The target is an aldo/keto reductase from Staphylococcus.

Target sequence: MEVKTFYNGNTMPQIGLGTFRVENDEDCMESVKYAIEQGYRSIDTAKVYGNEEQVGAGIRAGLESTGIAREDLFITSKLYFEDFGRDNVAAAYEASLSRLGLKYLDLYLVHWPGTNEAVMVDTWKGMEAVYINKIVKKIG

Starting minibinder sequence: QDFSSFYFFALLIGERDGRVAALSAPKSKEEPYDLFLQFAEDNNLDVEVETDGDYRTYIAERR

In silico complex, binder last:
Amino acid sequence: MEVKTFYNGNTMPQIGLGTFRVENDEDCMESVKYAIEQGYRSIDTAKVYGNEEQVGAGIRAGLESTGIAREDLFITSKLYFEDFGRDNVAAAYEASLSRLGLKYLDLYLVHWPGTNEAVMVDTWKGMEAVYINKIVKKIG
Amino acid sequence: QDFSSFYFFALLIGERDGRVAALSAPKSKEEPYDLFLQFAEDNNLDVEVETDGDYRTYIAERR
Repeated sequence: MEVKTFYNGNTMPQIGLGTFRVENDEDCMESVKYAIEQGYRSIDTAKVYGNEEQVGAGIRAGLESTGIAREDLFITSKLYFEDFGRDNVAAAYEASLSRLGLKYLDLYLVHWPGTNEAVMVDTWKGMEAVYINKIVKKIG
Repeated sequence: QDFSSFYFFALLIGERDGRVAALSAPKSKEEPYDLFLQFAEDNNLDVEVETDGDYRTYIAERR
């Protein structure tokens, strides 16, 4: 597993665990759990990594083992290009939450490597819908 | 490597420090920035701008 830090000028933790190329298996779960036990507070995954179920299990086990709150962790996942498009993003977000076993992500992002600007604009509209839905849930 | 069409979108759903979204795109692309600014205006968010070479990053924050 790779340690990766990302930062955008907020209080986000500086040291995190990246799960790129980590299999969706018990070793993944145990590694995520161990990282949390060692003080890592930021966990980075993505739909395309194919490991969200075991990353989620590791998060859950780490929270239980350490007694810290979910709010003490910063969890990132990412939209996959097959789920680009205005009408697809919210479903992809909820599917990632379901695989992870989480009620929310701290960061949901698109890392676009392609050349189709119109698809990216349309996908951005889907990201906006995810944000707006979060606001509605908070008000209620 | 060719990053001329490369976009980086981030949505900060956890609301830490009032930040809710970010966009990074090439300076030469106006449409993503226009859409991001409209999103920010519609949701009463302030936008900070950072420049890094040929890219510009917008960060939307609660007022």

All structures and changes in binding described here are computational predictions, not experimental observations.

The first step makes F9I in the binder's first strand. The starting design has no reliably modelled position on the target, so F9 has no assignable contacts. In silico the variant performs about the same. It too lacks a defined placement, and the start remains the running best.

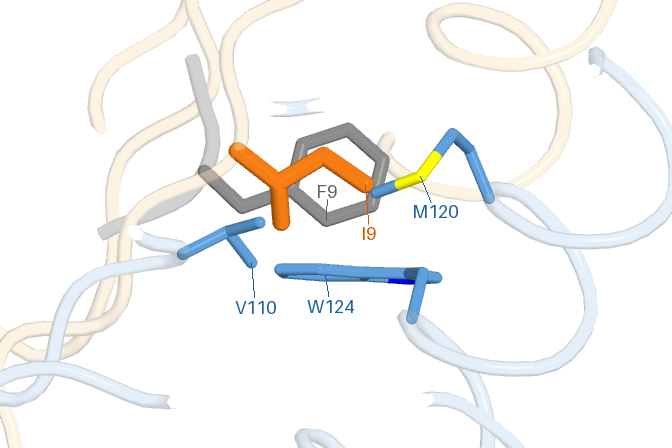
F9I beside target V110, M120 and W124, with the old side chain in gray, the new one in orange and target residues in blue. Each close-up shows one of several predicted models, with close polar atoms joined by dashes; the text goes by what most predictions agree on, which may be fewer bonds.

I13V+F39Y alters the loop after that strand together with the first helix, where the original residues likewise have no known partners. The pair underperforms the start computationally. With the complex still undefined, neither mutation can be singled out.

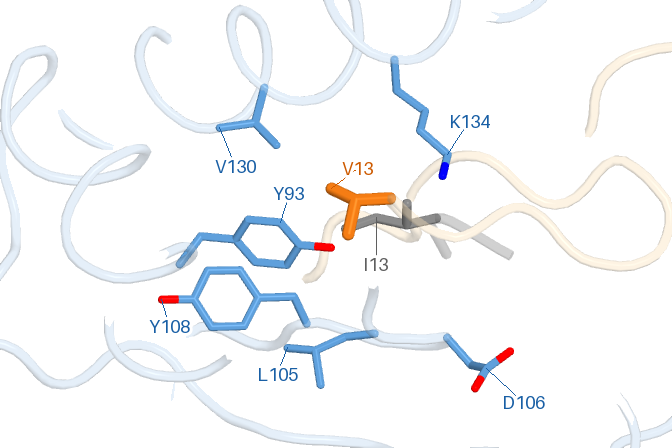
I13V with target Y93, L105, D106 and K134.

I13M+P32K lengthens the same loop residue and replaces a first-helix proline, also without assigned contacts, with lysine. This variant underperforms as well, and yields no dependable interface to explain why.

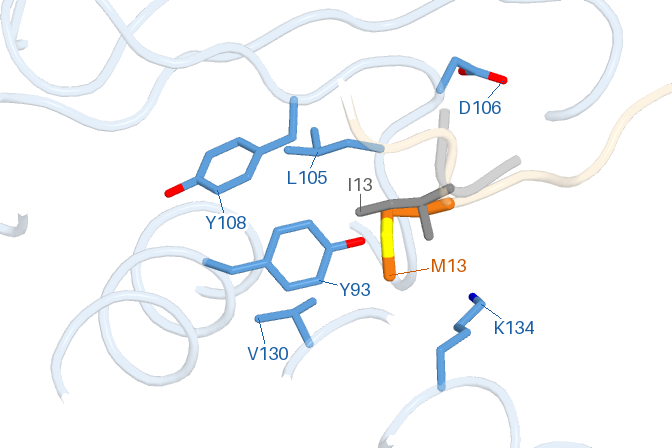
I13M near target Y93, L105, D106 and K134.

V20F enlarges a second-strand valine whose partners are unknown. The start outperforms it in silico, and the binder's position remains unresolved.

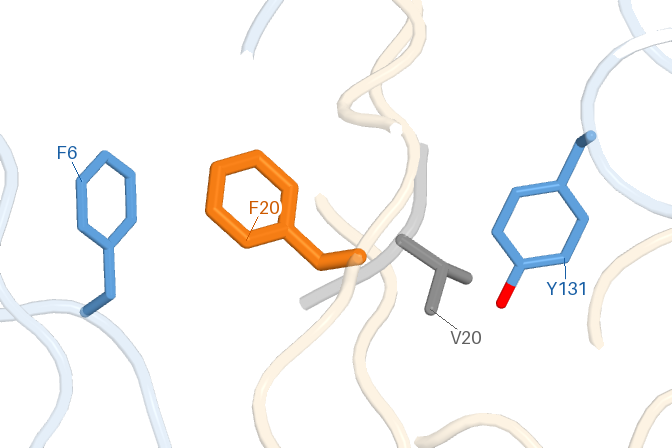
V20F alongside target F6 and Y131.

F8E exchanges a first-strand phenylalanine, again with no assignable partner, for glutamate. The variant outperforms the start in silico and becomes the running best. A defined complex now appears: E8 rests against target H111, and the binder's first strand pairs with the target strand carrying Y108 and V110. A polar residue here may help determine which face of this otherwise hydrophobic strand is buried.

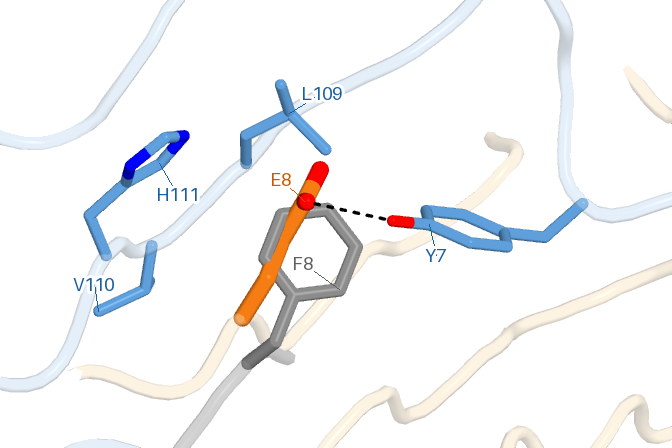
F8E among target Y7, L109, V110 and H111.

F9I is next made with F8E in place. Here F9 forms a backbone hydrogen bond with target V110 and packs against V110 and W124. The variant underperforms by a wide margin, and its placement becomes uncertain. In this background, the smaller isoleucine may provide too little packing around target W124.

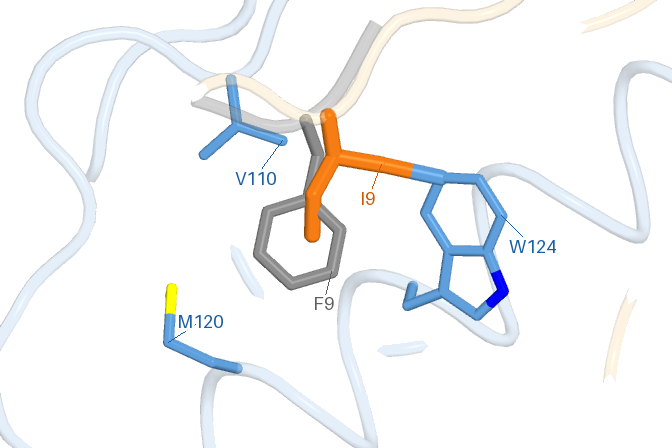
F9I with target V110, M120 and W124.

Further along the strand, L11S replaces a leucine that pairs through its backbone with target Y108 and touches M127, V130 and Y131 on a target helix. The running best far outperforms this variant in silico. No reliable complex remains, probably because a small, polar serine cannot cover that hydrophobic surface.

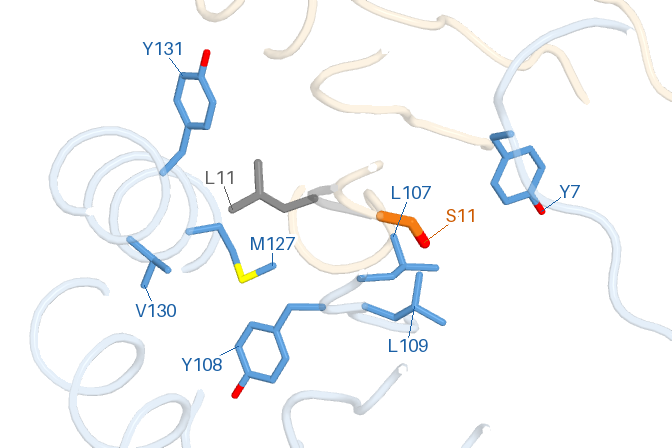
L11S overlaid on the earlier design's pose, with target Y108, M127, V130 and Y131.

I13K introduces a charge where the loop isoleucine contacts target Y93 and K134, its backbone hydrogen bonding to D106 and K134. The mutant underperforms severely in the calculation and loses its defined position. Lysine plausibly suits the aromatic contact poorly and is repelled by target K134.

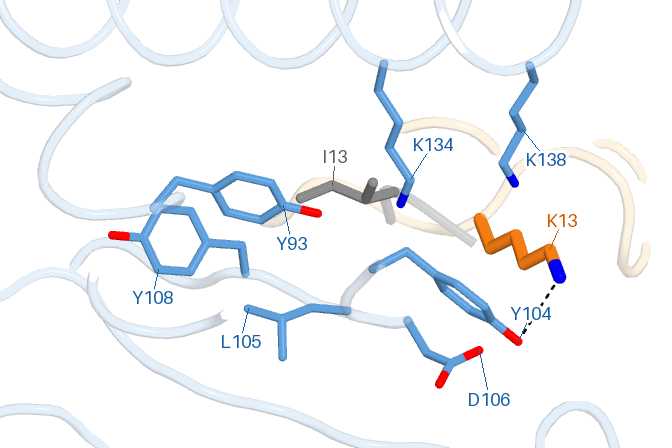
I13K beside target Y93, D106, K134 and K138.

In the same loop, E15K reverses the charge of a glutamate that hydrogen bonds to target Y131 and forms a salt bridge with K134. It underperforms in silico. The new contacts cannot be assigned, but turning an attraction to target K134 into a repulsion is a likely cause.

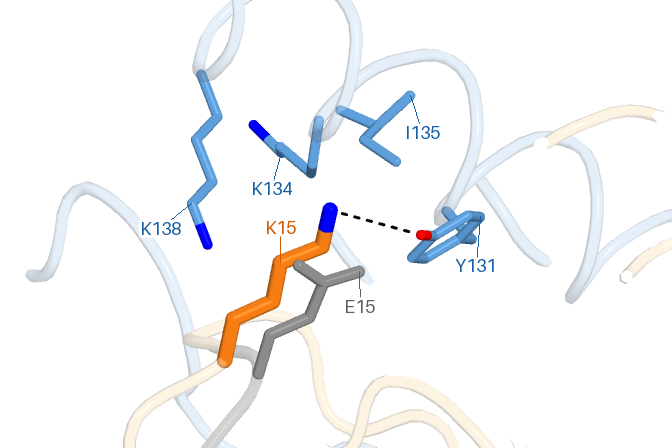
E15K near target Y131, K134, I135 and K138.

F9I+P32L changes both the strand phenylalanine lying against target V110 and W124 and the helix proline touching target M120. The combination outperforms the running best computationally, and both mutations are carried forward. I9 keeps the earlier contacts and adds target M120, while L32 covers target M120, V121 and W124 and bonds through its backbone to E117. Binder K29 and E31 also gain contact with target E117. Since F9I alone does badly on the same parent, P32L accounts for the rescue, perhaps by supplying hydrophobic bulk that isoleucine lacks. Whether I9 is preferable to F9 beside L32 is untested.

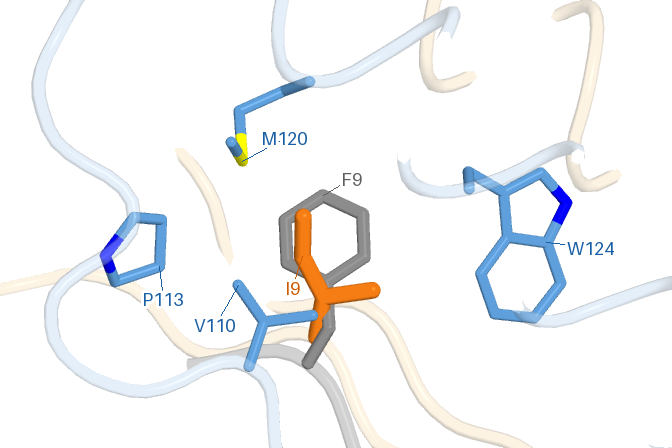
F9I among target V110, P113, M120 and W124.

A10R+F39L replaces a strand alanine that only grazes target L107, Y108, L109 and W124, and a helix phenylalanine seated against target W124, E128 and Y131. In silico the pair underperforms heavily, leaving no trustworthy complex. Arginine may crowd the paired strands, or leucine may miss the aromatic contacts; the two effects cannot be separated.

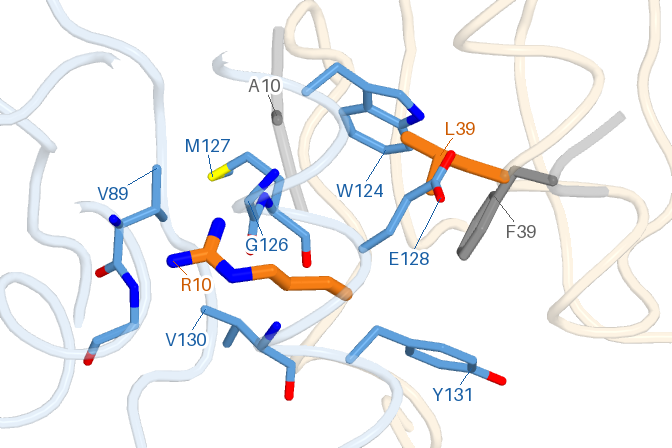
A10R+F39L superimposed on the earlier design's pose, with target W124, M127, E128 and Y131.

L32K puts lysine in place of the leucine covering target M120, V121 and W124. The variant greatly underperforms the running best and can no longer be placed with confidence. Burying a charge in this hydrophobic patch probably costs more than nearby target E117 could repay.

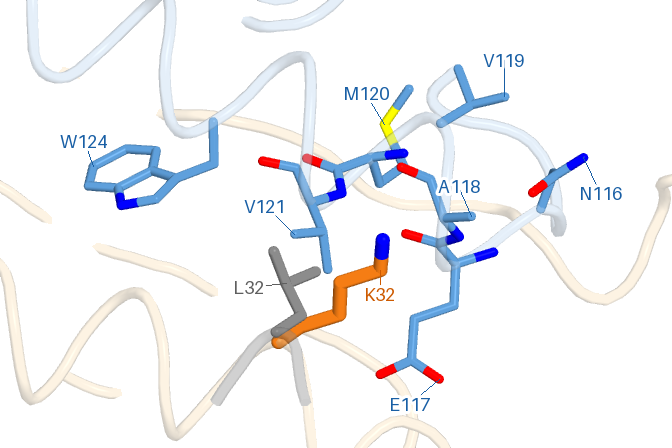
L32K overlaid on the earlier design's pose, with target E117, M120, V121 and W124.

F6Y+I13P changes the loops flanking the first strand. Binder F6 touches target W112, while I13 contacts target Y93, D106 and K134. This pair outperforms the running best in silico and replaces it. Y6 spans target H111, W112 and P113, and P13 lies against target Y93 and L105 while keeping the backbone bond to K134. The bond from position 13 to target D106 is lost, and binder G14 shifts its backbone pairing from D106 to L105. Better loop packing may outweigh L11's lost contacts with target M127 and Y131, although neither mutation can be credited alone.

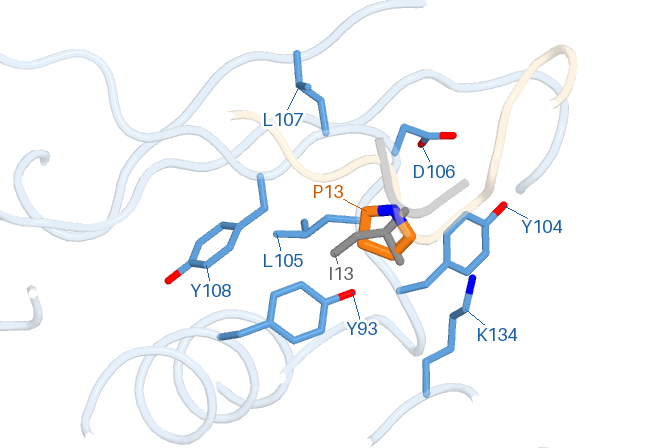
I13P with target Y93, L105, D106 and K134.

K29A trims a loop lysine that leans on target E117. Computationally, the variant outperforms the running best, and the mutation is kept. A29 still touches target E117, and binder Y7 gains contacts with target T115 and E117. The lysine had no modelled salt bridge to lose, and its removal may let the tyrosine settle closer.

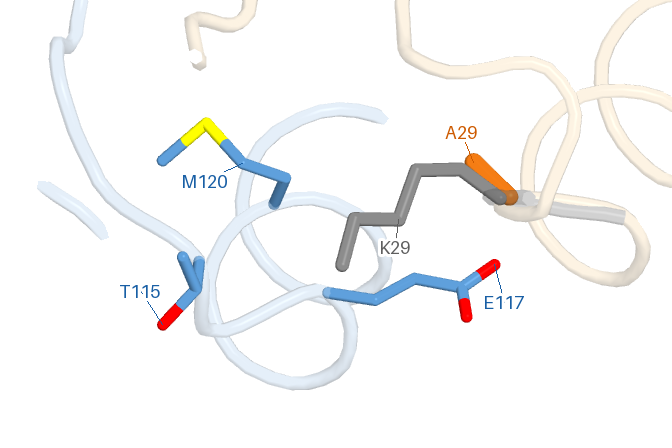
K29A beside target T115, E117 and M120.

R19L+F39Y replaces a loop arginine that just brushes target F6 and adds a hydroxyl to the ring lying against target W124, E128 and Y131. The result underperforms sharply in silico, with no dependable placement. Every variant altering F39 fares poorly, suggesting a preference for phenylalanine, but each carries a second mutation that could be responsible.

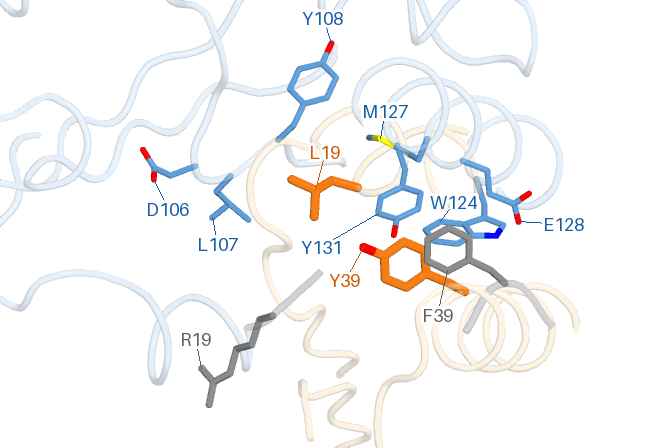
R19L+F39Y superimposed on the earlier design's pose, with target W124, M127, E128 and Y131.

L35A shortens a helix leucine in contact with target V121, W124 and K125. The variant is roughly level with the running best in silico and is not adopted. A35 makes only glancing contact with target W124, K125 and E128, so the leucine's packing appears to contribute little.

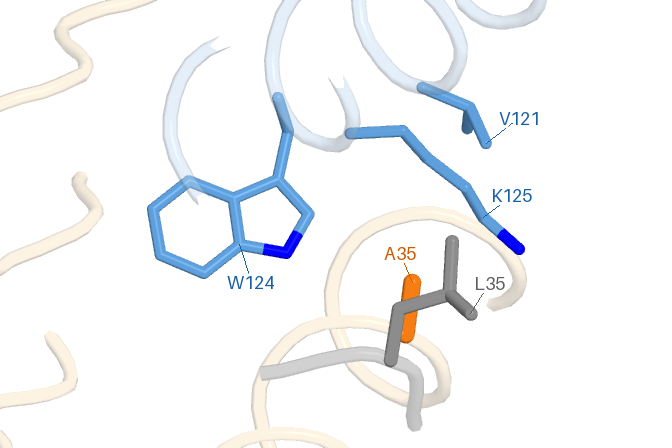
L35A near target V121, W124 and K125.

The best design overall carries F6Y+F8E+F9I+I13P+K29A+P32L. It far outperforms the start in silico and has a confidently predicted interface.

Final sequence: QDFSSYYEIALLPGERDGRVAALSAPKSAEELYDLFLQFAEDNNLDVEVETDGDYRTYIAERR

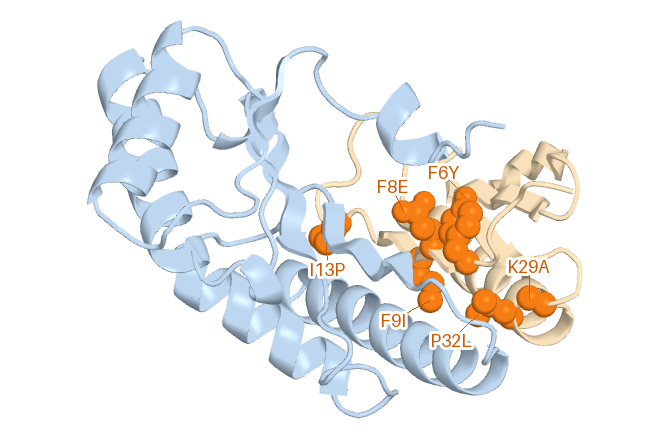
The final complex, with the target in pale blue, the binder in pale orange and side chains that differ from the start as orange spheres.

The predictions favor a binder whose first strand pairs, through the backbones of positions 7, 9 and 11, with target W112, V110 and Y108. Glutamate is preferred to phenylalanine at position 8, where it touches target H111 and, in the final model, hydrogen bonds to target Y7. Hydrophobic side chains cover the target helix from M120 to Y131, notably L11, L32 and probably F39, with isoleucine at position 9 favored only alongside L32. The loop after the strand suits a nonpolar residue at 13, proline in the best design, and an acid at 15 facing target K134. Alanine is preferred to lysine at 29 and tolerated at 35. Predicted binding suffers with serine at 11 or lysine at 13, 15 or 32, which argues against polar groups on the target's hydrophobic surface and against positive charge near its K134.